# Changing an antibody Fv against a GRAM domain-containing protein

The target is a GRAM domain-containing protein from an Acidobacteriota bacterium.

Target sequence: MLFLILKTVMQAVGDSMGSMIAVEFPEGEVLMQEPKTTFMGQKSNELAQASEDGGLVLTRDGLHFVPSSSGMSLTIPVDRISNLSTPRRFLGKSKTFELLQVDFKSEDGIDDSAAFTVSNPKSWLQAIQSVMG

Starting Fv, with heavy (H:) and light (L:) chains each numbered sequentially: VH: DVQLQESGPSLVKPSQTLSLTCSVTGDSVFNFVLSWIRKFPGNRLEYMGYVSRRGRVYYNPSLKSRISITRDTSKNQYYLDLNSVTTEDTATYYCANFFGDYWGQGTLVTVSA VL: DIVLTQSPATLSVTPGNSVSLSCRASQSLDTALHWYQQKSHESPRLLIKFANILVSGIPSRFSGSGSGTDFTLSINSVETEDFGMYFCQQSKSAPLTFGGGTKLEIK

In silico complex, binder last:
């Protein structure tokens, strides 16, 4: 009973983000996706300090966070990514599992960071590295 | 909060182009997946199309030869053009984000000679 | 095109009673079915997304169920503010389509 109820709710959330990702990205552009992710915030953006639910998408040109509703989106171009790591803590928020942290340069060349929950951080690291070249 | 507002003519002659603007305002203004929906007399809703945050468009096939949805992200404005209108295009036109968390108030457009 | 058939077309109810509104799809939607309310002289309002996810700010007396082709919107203990039109909408495949609506009116 509980497992079936939880599975149904989790599937409906995934279907919502799957639809939103398909709205934004042609099927052929998506190299990897995480339809159920939490954006842990962006170091440089005070408006993006609270966690936000959405989806994470990798394309050849970058890493994209798509909010589940009208929230803030984020695109990190591949050529601005400076480091990748898997910490358990970001911007004062902790998880019992590893996050995907991406360090990058802003358009202005300033150091910035963002972090996301993903089901397999190692697979995400490898996928992003393969696009970086 | 975010607010959406439709604007444009309330009366359009047959064979002309219906042009509407959706303006997005608020304390925090974000780039939307912006949809156009219309409601005909008799309570029938039609999903006309959308433009995504990345600029992808979707048009209802029944309108595809006549519809254009565009945007100006610097003004937070979205535009609907519907060409070659007939009296069958008389409806209340709404803009909304993709899932409809936010809707404009709607604008009635009458197509009449 | 996926056709959504809503029934009944009109449902008369005394406030305080509970109701269920039906939406049937001509093809499987999995869970890509959404419910909207539209009161007289107002814009539509999203109530339920993806069959059973209650939208933030919508009263808990509203709930959705179903998957595949048969979906139900339930209103437990109808209040006077609930009268109006209810539409289902699918986002499974293009073209995106709405049902014909159910009018909920006072008995």
């Amino acid at each position: 009973m509980l497992f079936l109820i939880l599975k149904t709710v989790m599937q409906a959330v995934g279907d919502s983000m799957g639809s939103m990702i398909a709205v934004e990205f042609p099927e052929g552009e998506v190299l990897m996706q995480e339809p159920k992710t939490t954006f842990m915030g962006q170091k440089s953006n005070e408006l993006a300090q609270a966690s936000e639910d959405g989806g994470l998408v990798l394309t050849r040109d970058g890493l994209h966070f798509v909010p589940s509703s009208s929230g803030m989106s984020l695109t990190i171009p591949v050529d601005r990514i400076s480091n990748l790591s898997t910490p358990r803590r970001f911007l004062g928020k902790s998880k019992t599992f590893e996050l995907l942290q991406v360090d990058f340069k802003s358009e202005d060349g300033i150091d910035d960071s963002a972090a996301f929950t993903v089901s397999n951080p190692k697979s995400w690291l490898q996928a992003i590295q393969s696009v970086m070249g | 909060d975010v607010q959406l507002q439709e604007s444009g003519p309330s009366l359009v002659k047959p064979s002309q182009t219906l042009s509407l603007t959706c303006s997005v305002t608020g304390d925090s203004v974000f780039n939307f997946v912006l949809s156009w929906i219309r409601k005909f007399p008799g309570n029938r809703l039609e999903y006309m199309g959308y433009v995504s945050r990345r600029g992808r468009v979707y048009y209802n096939p029944s309108l595809k030869s006549r519809i254009s949805i565009t945007r100006d992200t610097s003004k937070n404005q979205y535009y609907l053009d519907l060409n070659s209108v007939t009296t069958e295009d008389t409806a209340t036109y709404y803009c909304a984000n993709f899932f409809g968390d936010y809707w404009g108030q709607g604008t009635l457009v009458t197509v009449s000679a | 095109d996926i056709v959504l058939t809503q029934s009944p077309a009109t449902l008369s109810v005394t406030p305080g009673n509970s109701v269920s509104l039906s939406c049937r799809a001509s093809q499987s939607l999995d869970t890509a079915l959404h419910w909207y309310q539209q009161k007289s002289h107002e814009s539509p309002r999203l109530l339920i997304k993806f069959a059973n996810i209650l939208v933030s700010g919508i009263p808990s007396r509203f709930s959705g169920s179903g998957s595949g082709t048969d979906f139900t919107l339930s209103i437990n203990s109808v209040e006077t503010e609930d009268f109006g039109m209810y539409f289902c909408q699918q986002s499974k495949s293009a073209p995106l389509t709405f049902g014909g609506g159910t009018k909920l009116e006072i008995k």

All structures and binding effects described here come from computation, not experiment.

## 1. What do L:Phe50→Ser and L:Ile53→Leu do?

In the starting design, these CDR-L2 residues rest on a target helix, L:Phe50 against Ala12, Asp15 and Ser16, and L:Ile53 against Ala12 and Val13. Predicted binding is improved, and this mutant becomes the reference. L:Ser50 only grazes Ser16, and L:Leu53 has no consistent contact. The contacts do not explain the gain, and neither change can be credited alone.

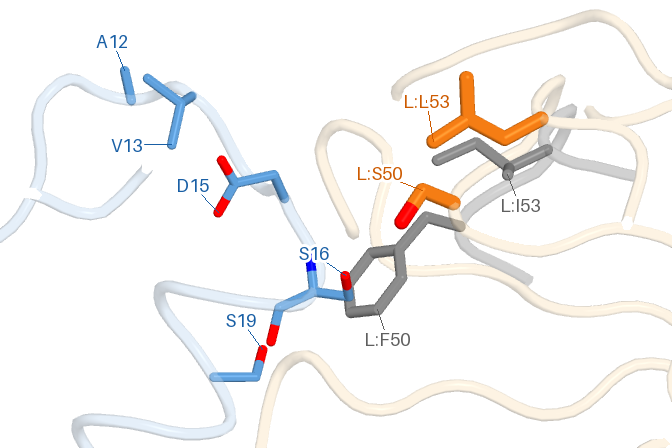
L:Phe50→Ser and L:Ile53→Leu near target Ala12, Val13, Asp15 and Ser16, with old side chains gray, new ones orange and target residues blue. In every panel, a dashed line is a polar contact in that particular model; some don't hold up in repeat predictions, and the text doesn't count them.

## 2. How do H:Phe32→Leu and L:Ser50→Leu fare?

H:Phe32, in CDR-H1, just brushes the target's Ser70, as L:Ser50 does Ser16. Predicted affinity decreases sharply, so the reference stays. The mutant cannot be placed reliably on the target. Leucine may be a poor partner for either serine, but the two effects cannot be separated.

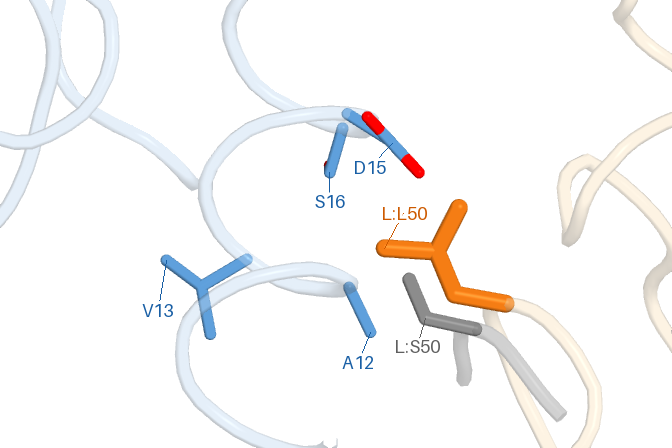
L:Ser50→Leu beside target Ala12, Val13, Asp15 and Ser16.

## 3. What follows from H:Tyr50→Phe and H:Arg56→Glu?

In CDR-H2, H:Tyr50 lies against the target's Val23, while H:Arg56 hydrogen-bonds to the backbone of Ala22 and Val23 and touches Pro26. Predicted binding is greatly reduced, and both changes are dropped. No dependable complex emerges. Glutamate cannot donate arginine's hydrogen bonds and brings negative charge near the target's Glu24, a plausible cause, although the lost tyrosine hydroxyl may also matter.

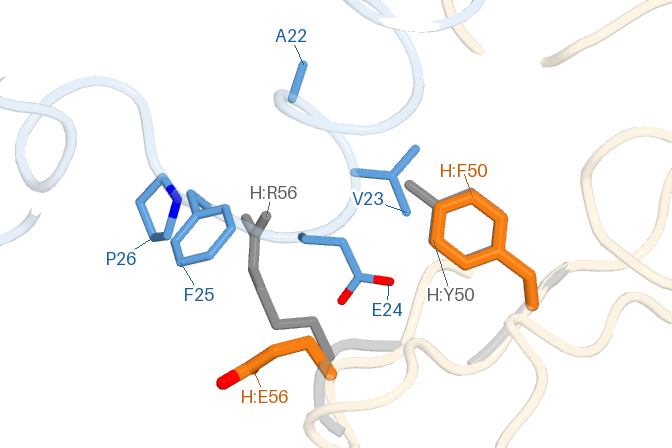
H:Arg56→Glu and H:Tyr50→Phe, laid onto the earlier design's pose, with target Ala22 through Pro26.

## 4. What about H:Ser52→Asp and H:Arg54→Trp?

Both CDR-H2 residues hydrogen-bond to the target's Glu24. H:Ser52 also touches Val23, and H:Arg54 contacts Phe25 and forms a salt bridge with Glu29. The pair brings a large decrease in predicted affinity and is not kept. The binding mode is uncertain, but adding an acid and removing a base probably both work against this acidic patch.

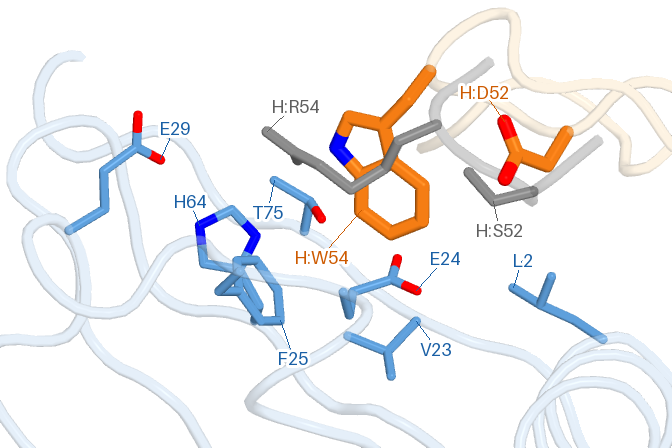
H:Arg54→Trp and H:Ser52→Asp with target residues including Val23, Glu24, Phe25 and Glu29.

## 5. What happens with H:Tyr50→Ile and H:Phe99→Ala?

H:Tyr50 contacts the target's Val23, and H:Phe99, in CDR-H3, covers Ser16 and Met20. Predicted binding is much reduced, leaving the reference in place. The model finds no convincing arrangement. Removing two rings likely strips nonpolar cover from the helix, though their separate shares are unknown.

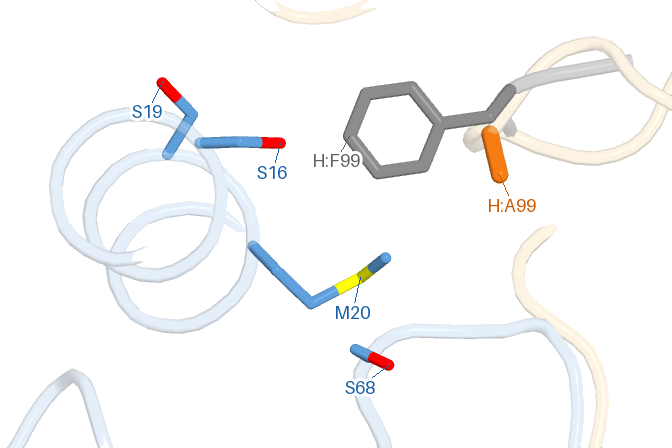
H:Phe99→Ala near target Ser16, Ser19, Met20 and Ser68.

## 6. How does the Fv respond to H:Ser52→Tyr and H:Asp101→Thr?

H:Ser52 sits against the target's Val23 and Glu24, hydrogen-bonding to the latter, while H:Asp101 of CDR-H3 skims Ser69. Predicted affinity decreases steeply, and the mutant is set aside. Its placement is unreliable. Tyrosine may be too large for serine's niche, though the CDR-H3 change could contribute.

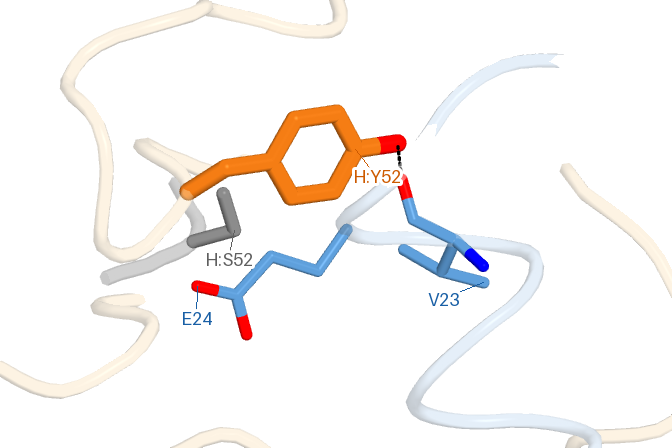
H:Ser52→Tyr beside target Val23 and Glu24.

## 7. What does H:Arg53→Tyr do?

This CDR-H2 arginine holds the target's Glu24 through a salt bridge and a backbone hydrogen bond. It also touches Pro67 and hydrogen-bonds to the backbone of Ser69. Predicted binding is strongly reduced, so arginine stays. No trustworthy pose is found, plausibly because neutral tyrosine cannot pair with the charge of Glu24.

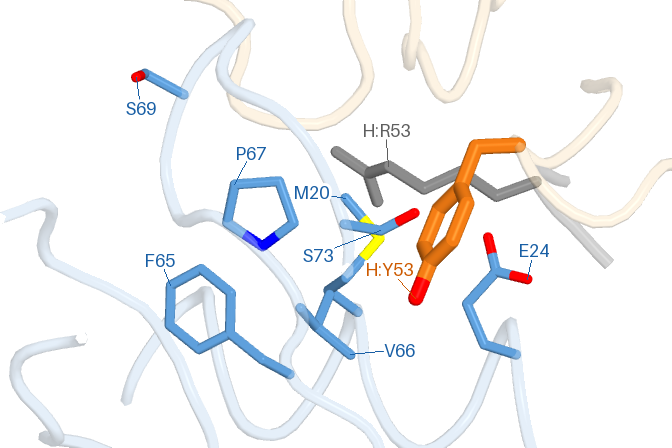
H:Arg53→Tyr with target residues including Glu24, Pro67 and Ser69.

## 8. What comes of L:Asn52→Val?

L:Asn52, in CDR-L2, makes no lasting contact with the target. Predicted affinity increases, making this mutant the reference. Valine settles against the target's Thr8 and Val9, and L:Leu53 now reaches Val9 too, while H:Arg53 loses contact with Pro67. A small hydrophobic side chain probably suits this largely nonpolar stretch of helix better than an amide does.

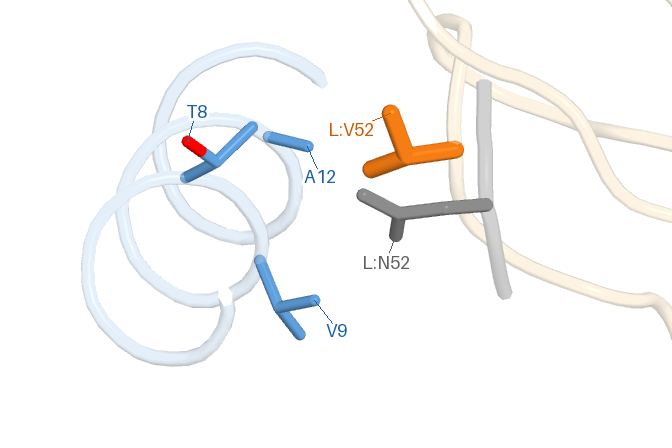
L:Asn52→Val beside target Thr8, Val9 and Ala12.

## 9. How do H:Phe32→Asn and L:Ala32→Ser fare?

Neither H:Phe32 nor L:Ala32, in CDR-L1, steadily touches the target in the current reference. Together the changes improve predicted binding, and both carry forward into a new reference. H:Asn32 hydrogen-bonds to the target's Ser70, and L:Ser32 lightly meets Ser19. Hydrogen bonds also appear from H:Asn31 to Ser73 and the Gly71 backbone, and from the L:Thr31 backbone to Asp15. Better polar matching is a likely explanation, though neither change is tested alone.

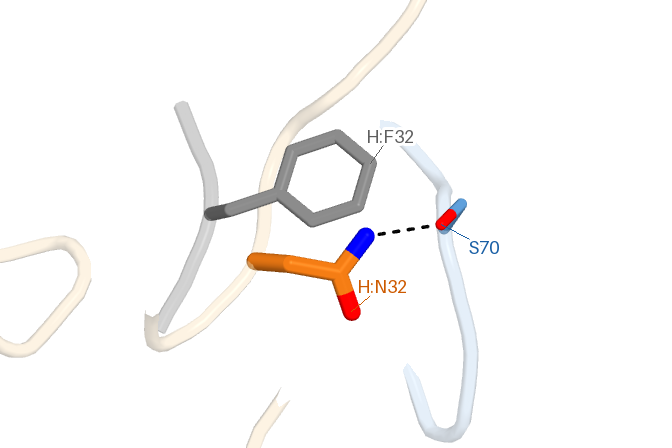
H:Phe32→Asn beside target Ser70.

## 10. What follows from H:Asn31→His and H:Phe99→Asn?

H:Asn31 hydrogen-bonds to the target's Gly71 backbone and Ser73, while H:Phe99 rests on Ser16 and Met20. Predicted affinity decreases greatly, and neither change is retained. H:His31 merely brushes Ser70 and Gly71, and H:Asn99 only grazes Met20 and Ser68. Lost hydrogen bonds and weaker packing could each be responsible.

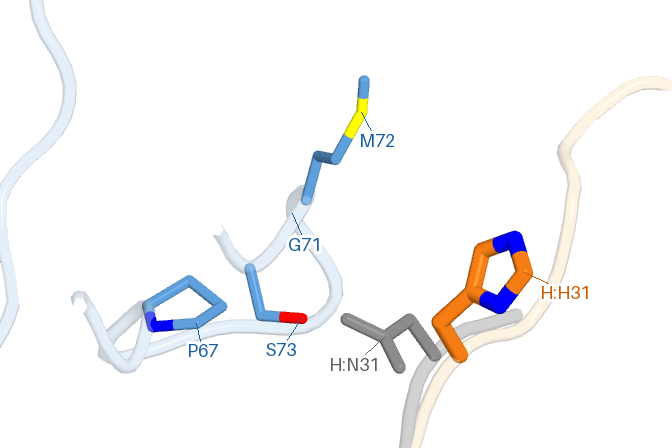
H:Asn31→His near target Pro67, Gly71, Met72 and Ser73.

## 11. What about L:Ser91→Gly?

L:Ser91, in CDR-L3, makes only glancing contact with the target's Ser19. With glycine, predicted binding is reduced, so serine remains. That contact disappears, as does the hydrogen bond from H:Asn31 to Gly71, although H:Arg54 gains a salt bridge with Glu29. Glycine may loosen the loop, but the contacts give no clear cause.

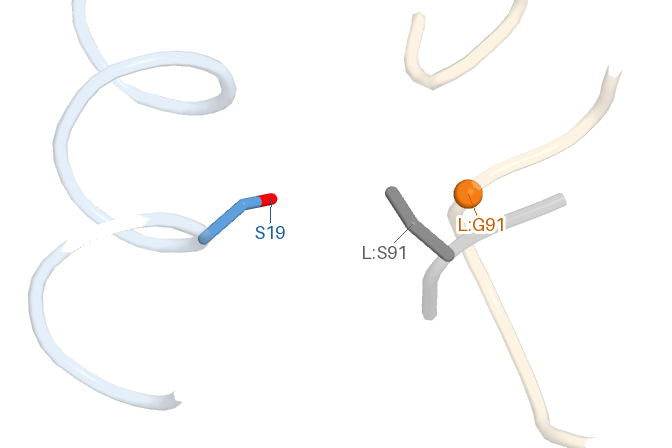
L:Ser91→Gly beside target Ser19.

## 12. What happens with H:Arg56→Val?

H:Arg56 hydrogen-bonds to the target's Ala22 and Val23 backbone and lies along Glu24, Phe25 and Pro26. A large decrease in predicted affinity leaves the reference as it is. Valine keeps only the Pro26 contact, and a salt bridge gained between H:Arg54 and Glu29 does not compensate. The exposed backbone carbonyls probably need a long hydrogen-bond donor, which neither valine nor the earlier glutamate supplies.

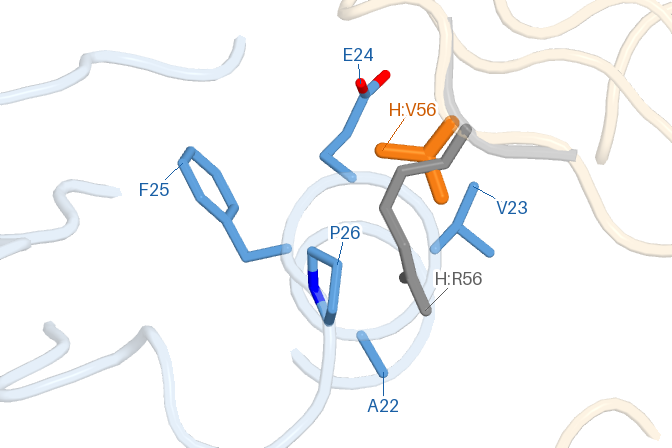
H:Arg56→Val with target Ala22 through Pro26.

## 13. What does H:Arg53→Tyr do in the current reference?

Here H:Arg53 packs against the target's Glu24, with a salt bridge and a backbone hydrogen bond to it. Predicted binding is again greatly reduced, and the change is discarded. Tyrosine keeps the backbone bond and touches Ser73, but the salt bridge is gone. Other losses include hydrogen bonds from H:Asn32 to Ser70 and from the L:Thr31 backbone to Asp15, while H:Arg54 picks up Glu29. Both tests suggest that charge pairing with Glu24 anchors the interface.

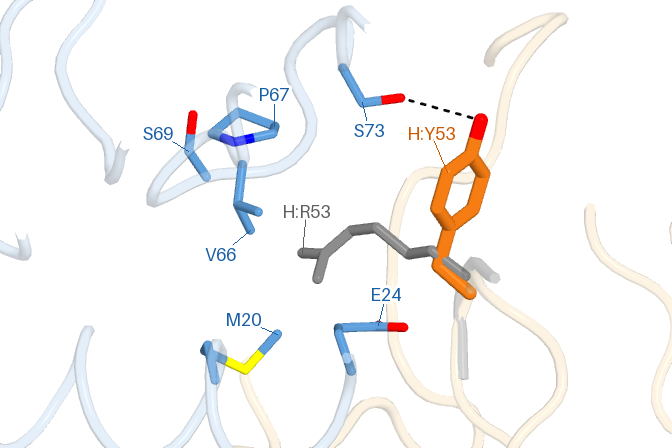
H:Arg53→Tyr with target residues including Glu24, Ser69 and Ser73.

## 14. How does the Fv respond to H:Asn31→Thr and H:Phe99→Val?

H:Asn31 bonds to the target's Gly71 and Ser73, and H:Phe99 covers Ser16 and Met20. Predicted affinity decreases sharply, so the reference stands. Neither new residue holds a target contact. H:Phe98 also loses Met20, and H:Arg56 loses Phe25. The shorter side chains may simply fall short, though their effects cannot be disentangled.

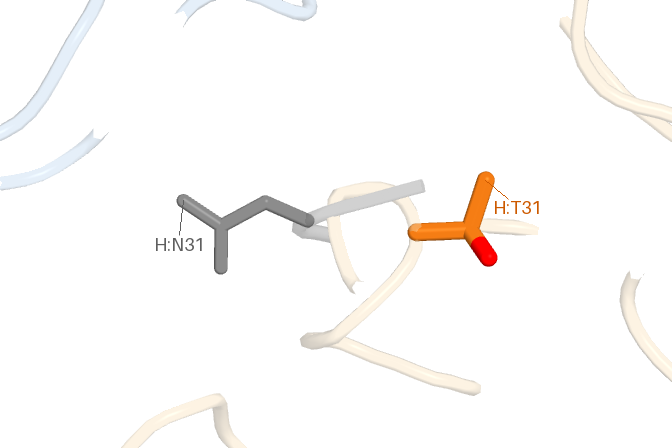
H:Asn31→Thr, with the old binder laid onto the new pose and no target residue close enough to draw.

## What does this target want from a binder?

Mutant 9 is the best design overall, with a confidently modelled interface and predicted binding greatly improved over the start. It carries H:Phe32→Asn, L:Ala32→Ser, L:Phe50→Ser, L:Asn52→Val and L:Ile53→Leu.

Final sequence: VH: DVQLQESGPSLVKPSQTLSLTCSVTGDSVFNNVLSWIRKFPGNRLEYMGYVSRRGRVYYNPSLKSRISITRDTSKNQYYLDLNSVTTEDTATYYCANFFGDYWGQGTLVTVSA VL: DIVLTQSPATLSVTPGNSVSLSCRASQSLDTSLHWYQQKSHESPRLLIKSAVLLVSGIPSRFSGSGSGTDFTLSINSVETEDFGMYFCQQSKSAPLTFGGGTKLEIK

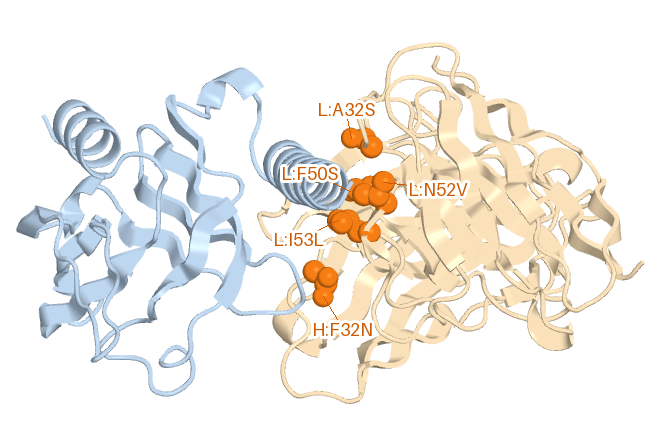
The whole final complex, target pale blue and binder pale orange, with side chains that differ from the start as orange spheres.

The predictions favor arginines around the target's Glu24. The clearest cases are H:Arg53, for its salt bridge, and H:Arg56, for its bonds to the Ala22 and Val23 backbone. H:Arg54 and the small H:Ser52 also engage Glu24, though they are changed only in pairs.

Along the target helix, they favor hydrophobic cover: L:Val52 and L:Leu53 over Thr8 to Val13 and, on less direct evidence, the aromatic H:Tyr50, H:Phe98 and H:Phe99 over Met20 and Val23. Compact polar partners appear to suit the target's polar spots, with H:Asn31 and H:Asn32 at the Ser70 to Ser73 loop and L:Thr31 at Asp15.

The predictions argue against replacing the arginines, placing acids near Glu24, enlarging H:Ser52, shrinking H:Phe99 or putting glycine at L:91. Of these warnings, those for H:Arg53, H:Arg56 and L:Ser91 are firmest, because each rests on a single change.